The target is a Tat pathway signal sequence domain protein from Pseudomonadota.

Target sequence: MRRTFLRAVLMTGAAFVSLPFLGAPLAAHDFRAGDLVIDHPWTRAVGASAPTAAGYMVIRNTGAAPDRLVAAETPRAARVELHEMSVTDGIMRMRPIAGGIALPPGGEVRLAPGGLHLMLIGPQGGFEQGARVPVTLVFERAGRVAVELAVDAPGARGTGPHQGH

Starting minibinder sequence: MSYEERYRKFLAKMKRVDPELAASVPEMLAFLFFLLYEEMKKDGVSQEEAFEKLRESNRKIKEEAAKERNQ

Predicted complex (target, then binder):
């Protein structure tokens, strides 16, 4: 009577999820699922005791049907919430987004510092610069989409060089 | 000066000016506070008033987080 073999994956490091994509054209920092393109998902390095971390990306809906980002999850945090930062009279507030983030047909939504973001609550073991953090985005239409956040320097802005000259 | 260098100088300033605030602000918020501080400086807000705003921001964010845990 066999059964219930757990494929115990001995590797705890997600050394390279990118191997499953070897047959696709490689676009740096892009993840694709149907009509969605998730462009440059990233986060900043945080120490092992950090209570929160933020996730950023650009999501483009190249299709004709609307979609909506309704949730995200990761084994590297206790939970993920969708949040928006705002500032009024010099006072910063952060608010959860009820109902998810709409993605109109042909539209683009930017998750960036100072605005919309993933809030990773209780990051497990911190995030080292140069590492990747696996995240599953949950869309109403596209379903579950696996991406990786690239871990950048603590002061990074997540875009290419914008340094003034 | 690079963004990273200005950010590191801001962290050092926060520790010097208000060590209690510096100890209580998570890394994610510290960067956002840097951005807010840079905007306030650009608008001519004094360092003293800017840090009053940062303390209040930290208090408000903590209060809202505590409410969510208690719901």
């Amino acid at each position: 009577m066999r059964r219930t073999f757990l494929r115990a994956v001995l590797m705890t490091g997600a050394a390279f999820v990118s191997l499953p994509f070897l047959g696709a054209p490689l676009a740096a920092h892009d993840f694709r699922a149907g009509d969605l393109v998730i462009d440059h998902p990233w986060t900043r390095a945080v120490g092992a005791s950090a209570p929160t971390a933020a996730g950023y990306m650009v999501i483009r809906n190249t299709g004709a049907a609307p979609d909506r980002l309704v949730a995200a999850e990761t084994p590297r945090a206790a939970r993920v919430e969708l949040h928006e930062m705002s500032v009024t009279d010099g006072i910063m507030r952060m608010r959860p987004i009820a109902g998810g983030i709409a993605l109109p047909p042909g539209g683009e939504v930017r998750l960036a510092p100072g605005g919309l973001h993933l809030m990773l609550i209780g990051p497990q073991g911190g995030f080292e610069q140069g590492a990747r953090v696996p995240v599953t985005l949950v869309f109403e239409r596209a379903g579950r989409v696996a991406v990786e956040l690239a871990v950048d320097a603590p002061g990074a802005r997540g875009t290419g060089p914008h340094q003034g000259h | 000066m690079s963004y990273e260098e200005r950010y590191r100088k801001f962290l050092a300033k926060m520790k010097r000016v208000d060590p209690e605030l510096a100890a209580s602000v998570p890394e994610m918020l510290a960067f956002l506070f840097f951005l807010l501080y840079e905007e306030m400086k650009k608008d001519g807000v004094s360092q003293e008033e800017a840090f009053e705003k940062l303390r209040e921001s930290n208090r408000k964010i903590k209060e809202e987080a505590a409410k969510e845990r208690n719901q």

All structures and outcomes described here come from computational prediction rather than measurement, and real binding may differ.

## Mutant 1: L32->P

L32, in helix 3 of the binder, rests against the target's M85, M92 and M94. As a variant of the starting design, L32->P is predicted to be a much stronger binder, and it becomes the parent sequence, on which further substitutions are made.

P32 keeps the contacts with the target's M85 and M92. Elsewhere, binder M28 trades target M94 for T52, binder L35 reaches target P113, and binder P26 leaves target P51. Proline often disrupts a helix, but here its compact ring may let helix 3 settle more snugly against the methionines.

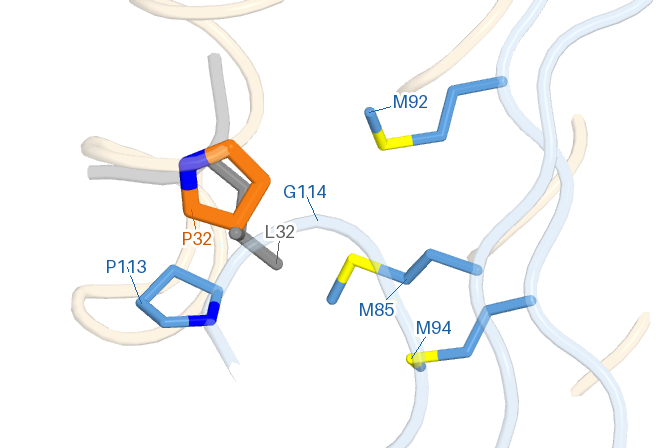
L32->P, with the old side chain in gray, the new one in orange, and target residues including M85, M92 and M94 in blue. Here and below, any dashes link polar atoms that lie close in one sampled model; a bond that most other predictions lack is treated as absent in the text.

## Mutant 2: Y3->E

Y3, in the binder's helix 1, lies against the target's R157. It seems from the prediction that Y3->E, when placed in the parent sequence, is favorable to binding, and it is carried forward.

E3 has no stable partner in this mutant, so direct contacts do not explain the gain. Longer-range attraction to the target's positively charged R157 is one possibility.

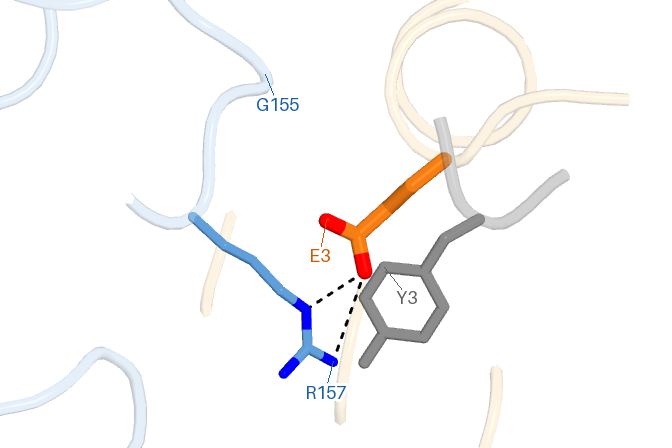
Y3->E with the target's G155 and R157.

## Mutant 3: K53->T and E56->L

In helix 4, binder K53 hydrogen-bonds to the backbone of target D89 and lies along G90 and I91, while binder E56 also touches target I91. Predicted status of K53->T with E56->L: affinity greatly diminished versus the parent sequence, which stays unchanged.

T53 only grazes the target's G90 and I91, whereas L56 still meets I91. Binder K60 gains target I91, and binder L36 loses target V87. The missing hydrogen bond is a plausible cause, although the effects of the two substitutions cannot be separated.

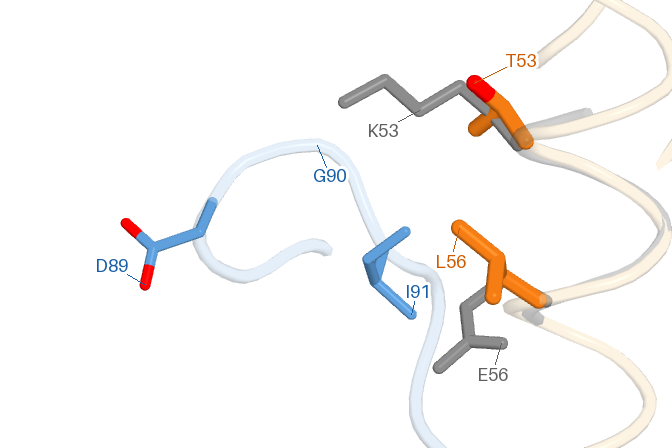
K53->T and E56->L with the target's D89, G90 and I91.

## Mutant 4: S57->W

The binder's S57, in helix 4, sits against the target's M92 and hydrogen-bonds to its backbone. Basically, S57->W pushes predicted binding sharply downward, and serine stays.

The mutant cannot be placed reliably on the target, so its contacts are unknown. Tryptophan is probably too bulky for such a close approach, and it lacks serine's hydroxyl.

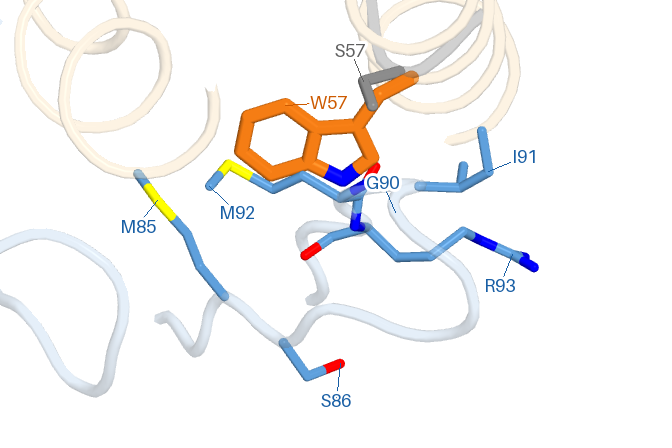
S57->W, laid onto the parent sequence's pose, with target residues including M85, I91, M92 and R93.

## Mutant 5: S57->N

S57->N puts a modestly larger polar residue in place of the same serine, the partner of the target's M92 backbone. This variant of the parent sequence is expected to be a much weaker binder and is set aside.

Again, no dependable bound arrangement emerges. Since asparagine can form hydrogen bonds, polarity alone appears insufficient, and the site likely needs serine's small size and particular geometry.

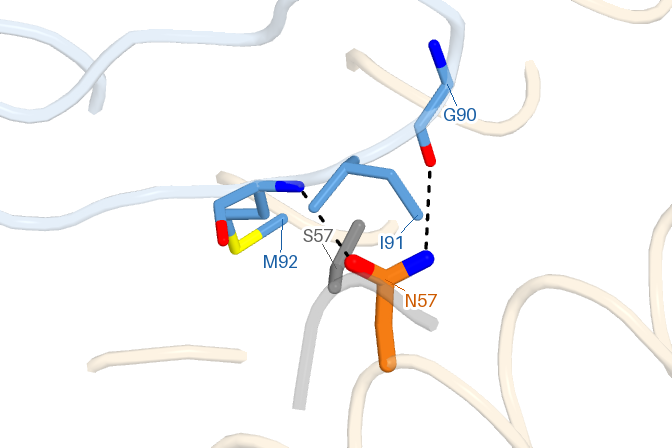
S57->N with the target's G90, I91 and M92.

## Mutant 6: L36->S

L36, in the binder's helix 3, covers the target's V87, G90 and M92. In the parent sequence, L36->S seems unfavorable to modelled binding, so leucine is kept.

S36 reaches only target M92, and binder L29 moves from target M85 to M94. A short polar side chain presumably leaves this hydrophobic patch poorly covered.

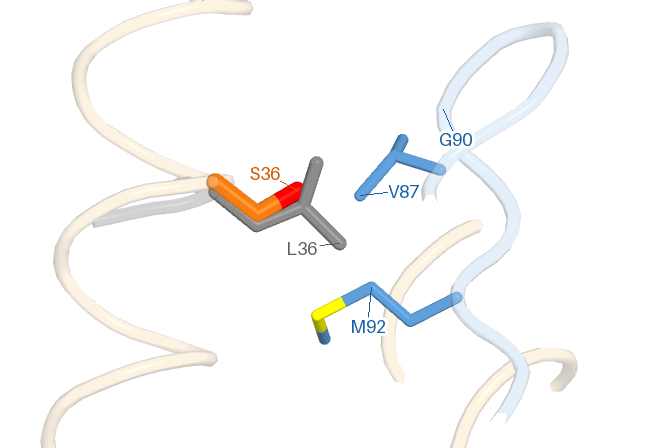
L36->S with the target's V87, G90 and M92.

## Mutant 7: P32->Q

The binder's P32 nestles against the target's M85 and M92. Status of P32->Q: computed affinity falls far below that of the parent sequence, which keeps proline.

Q32 touches the same methionines, but binder L29 loses target M85, and binder F31 and L35 both lose target P113. Like the original leucine, the longer side chain may prevent its neighbors in helix 3 from seating well.

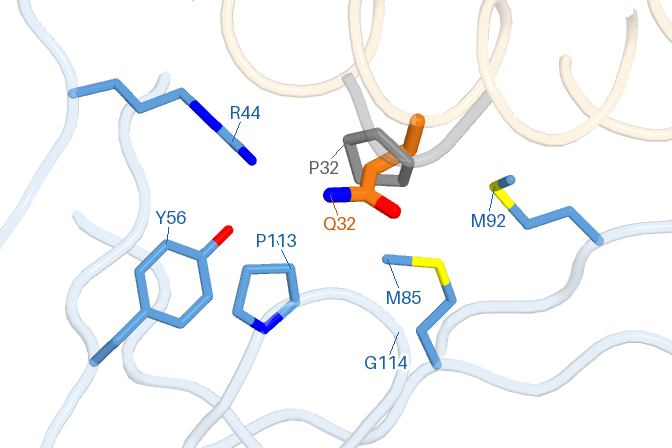
P32->Q with target residues including M85, M92 and P113.

## Mutant 8: E4->G

E4, in the binder's helix 1, just brushes the target's G155. In essence, E4->G pushes expected binding downward, and it is not adopted.

G4 makes no persistent contact. So faint a lost contact explains little, but glycine may loosen the helix, and it removes a negative charge from the region facing target R157.

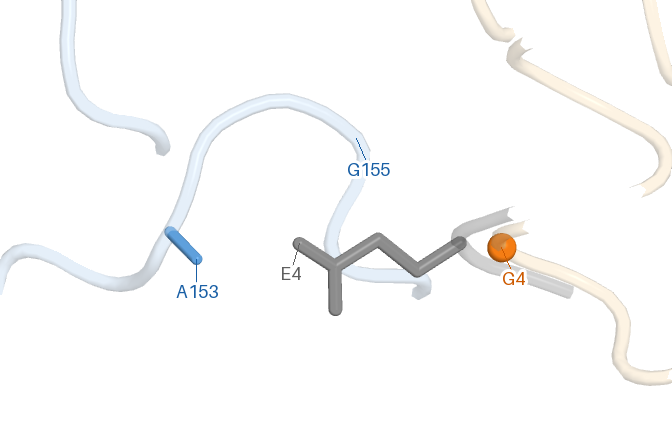
E4->G with the target's A153 and G155.

## Mutant 9: F31->Q

The binder's F31, in helix 3, leans on the target's R44 and P113. The F31->Q variant is predicted to be a weaker binder than the parent sequence, so phenylalanine remains.

Q31 keeps target P113 but exchanges R44 for R157. Binder M28 and P32 pick up target H117 and G114, respectively, while binder L35 loses target P113. A flat aromatic face suits both arginine and proline, and the new contacts apparently cannot replace it.

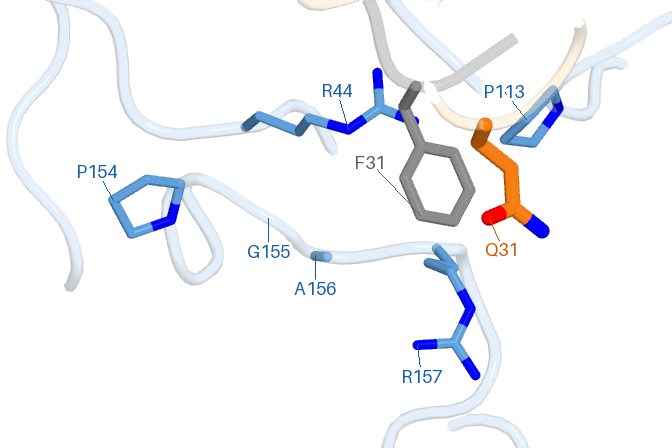
F31->Q with target residues including R44, P113 and R157.

## Mutant 10: M28->I

M28, in the binder's helix 3, contacts the target's T52, A53 and M119. It seems that M28->I is largely inconsequential for predicted binding, and the parent sequence is retained.

I28 meets the target's A54 and M119. This mostly nonpolar surface appears to accept either a flexible or a branched hydrophobic side chain.

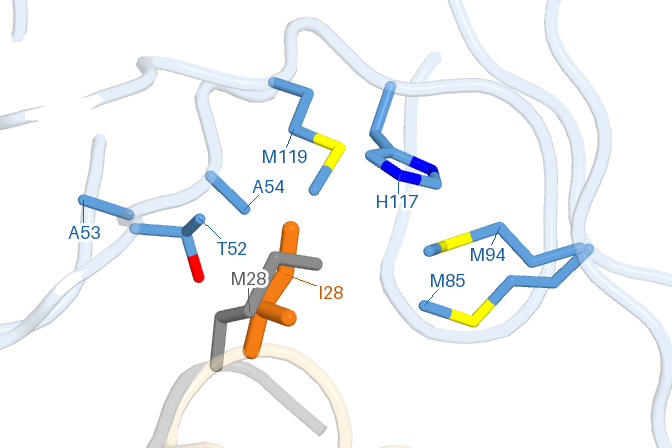
M28->I with target residues including T52, A53, A54 and M119.

## Mutant 11: K53->Q

K53->Q changes only the binder lysine that bonds to the backbone of target D89 and runs along G90 and I91. Its predicted status is diminished affinity versus the parent sequence, and lysine stays.

Q53 preserves the packing against the target's G90 and I91 but lacks the hydrogen bond. This suggests that lysine's charged tip matters, through that bond and perhaps through attraction to the acidic D89.

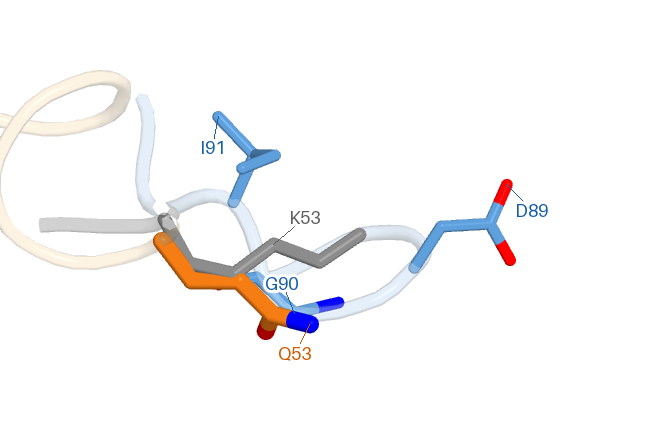
K53->Q with the target's D89, G90 and I91.

## Mutant 12: L29->V and E64->G

Binder L29, in helix 3, touches target M85, and binder E64, in helix 4, forms a salt bridge with target R93. Together, L29->V and E64->G push computed binding upward, and both enter the parent sequence.

V29 only skims the target's M85, and G64 has no lasting contact. These reduced contacts do not explain the improvement, and this mutant alone cannot assign it to either substitution.

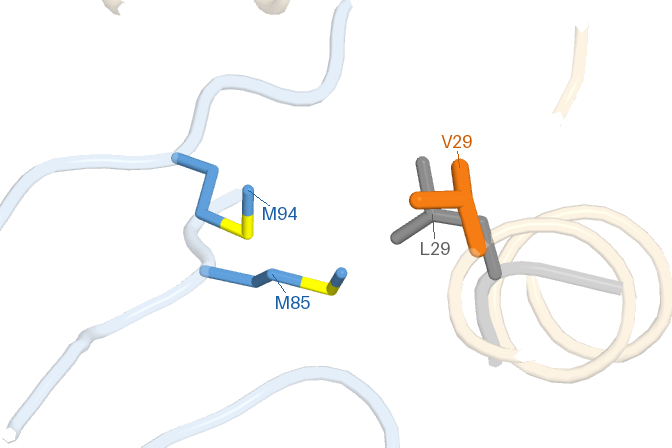
L29->V with the target's M85 and M94.

## Mutant 13: K60->E

The binder's K60, in helix 4, lies against the target's R93, bringing positive charges close together. As a variant of the parent sequence, K60->E is predicted to be about an equally effective binder, and it is not carried forward.

E60 stays against target R93 and forms a salt bridge with it, while binder E4 loses target G155. The charge pair may gain little because water competes for both partners.

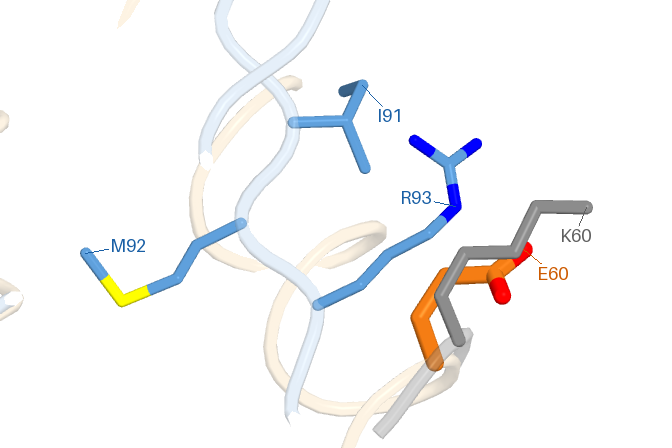
K60->E with the target's I91, M92 and R93.

## Mutant 14: L35->W

L35, in the binder's helix 3, rests on the target's P113. Placed in the parent sequence, L35->W appears strongly unfavorable to predicted binding, and leucine is retained.

W35 contacts target P161 instead. Binder P32 gains target G114, and binder M28 loses target A53. The large indole probably cannot fit where leucine sits and disturbs the packing of the helix.

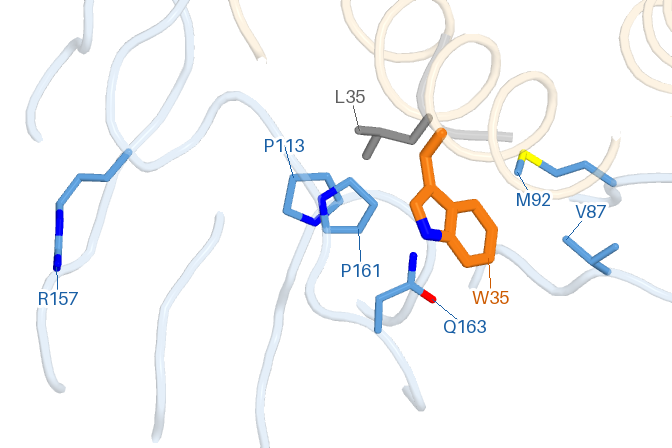
L35->W with target residues including P113, R157 and P161.

## Mutant 15: G64->E

G64->E restores the binder's original glutamate at a position where glycine has no regular target partner. Status of this substitution: modelled affinity roughly retained from the parent sequence, which keeps glycine.

E64 lightly touches the target's M94 and R95 without re-forming the bridge to R93. Because this reversal matters so little, L29->V is the likelier source of the gain in mutant 12.

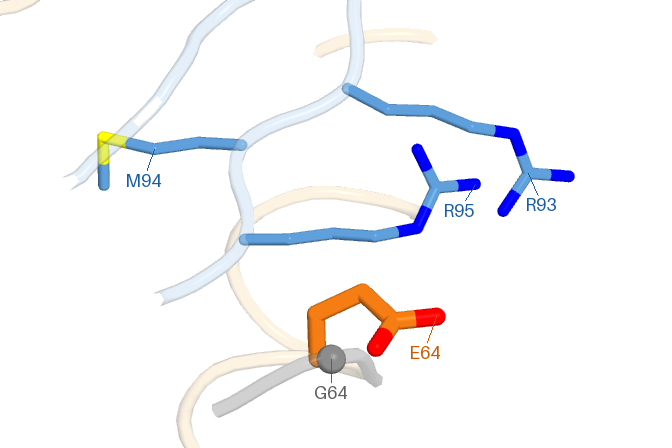
G64->E with the target's R93, M94 and R95.

## Mutant 16: P32->M and I61->V

Binder P32 contacts target M85 and M92, while binder I61, in helix 4, contacts target R93 and M94. Basically, P32->M with I61->V pushes predicted binding steeply downward, and neither is kept.

The binder shifts, placing M32 against the target's M92 and P113, and V61 against its M92. Binder F31 and L35 lose target P113, and binder E4 loses target G155. The result fits a preference for a compact residue at position 32, although I61->V may also contribute.

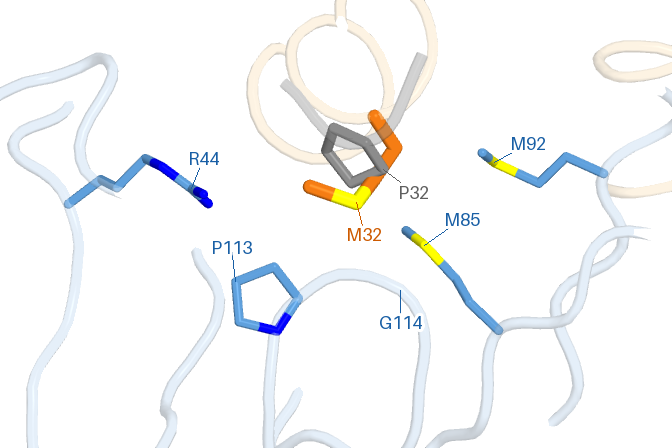
P32->M with target residues including M85, M92 and P113.

## What the predictions favor

The best design overall is mutant 12, which carries Y3->E, L29->V, L32->P and E64->G. It is predicted to bind far better than the starting design, and its interface is modelled with confidence.

Final sequence: MSEEERYRKFLAKMKRVDPELAASVPEMVAFPFFLLYEEMKKDGVSQEEAFEKLRESNRKIKEGAAKERNQ

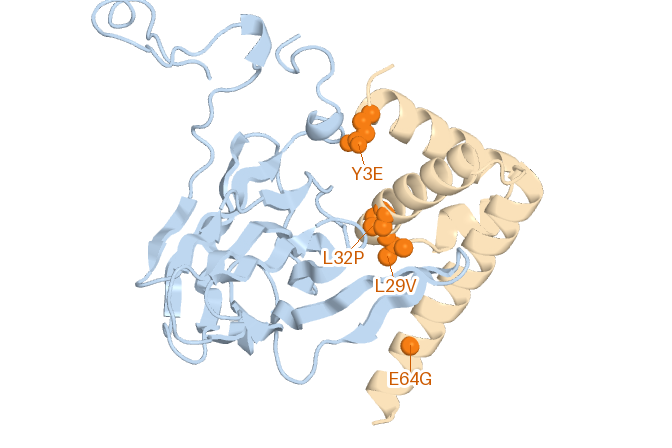
The whole final complex, with the target in pale blue, the binder in pale orange, and side chains that differ from the start as orange spheres.

The predictions favor a hydrophobic face on binder helix 3 that covers the target's M85, V87, M92 and P113. That face does best with a compact proline at 32, an aromatic ring at 31 beside target R44, and leucines at 35 and 36. Methionine and isoleucine both serve at 28, and valine is probably preferable to leucine at 29.

On binder helix 4, they favor hydrogen bonds to the target's backbone, from a long lysine at 53 to target D89 and from a small serine at 57 to target M92. Salt bridges to target R93 offer no evident advantage. On helix 1, glutamate is preferred to tyrosine at 3 and to glycine at 4.

The predicted liabilities to avoid in the binder are longer side chains at 32, added bulk at 35 or 57, polar replacements at 31 or 36, and loss of the lysine at 53.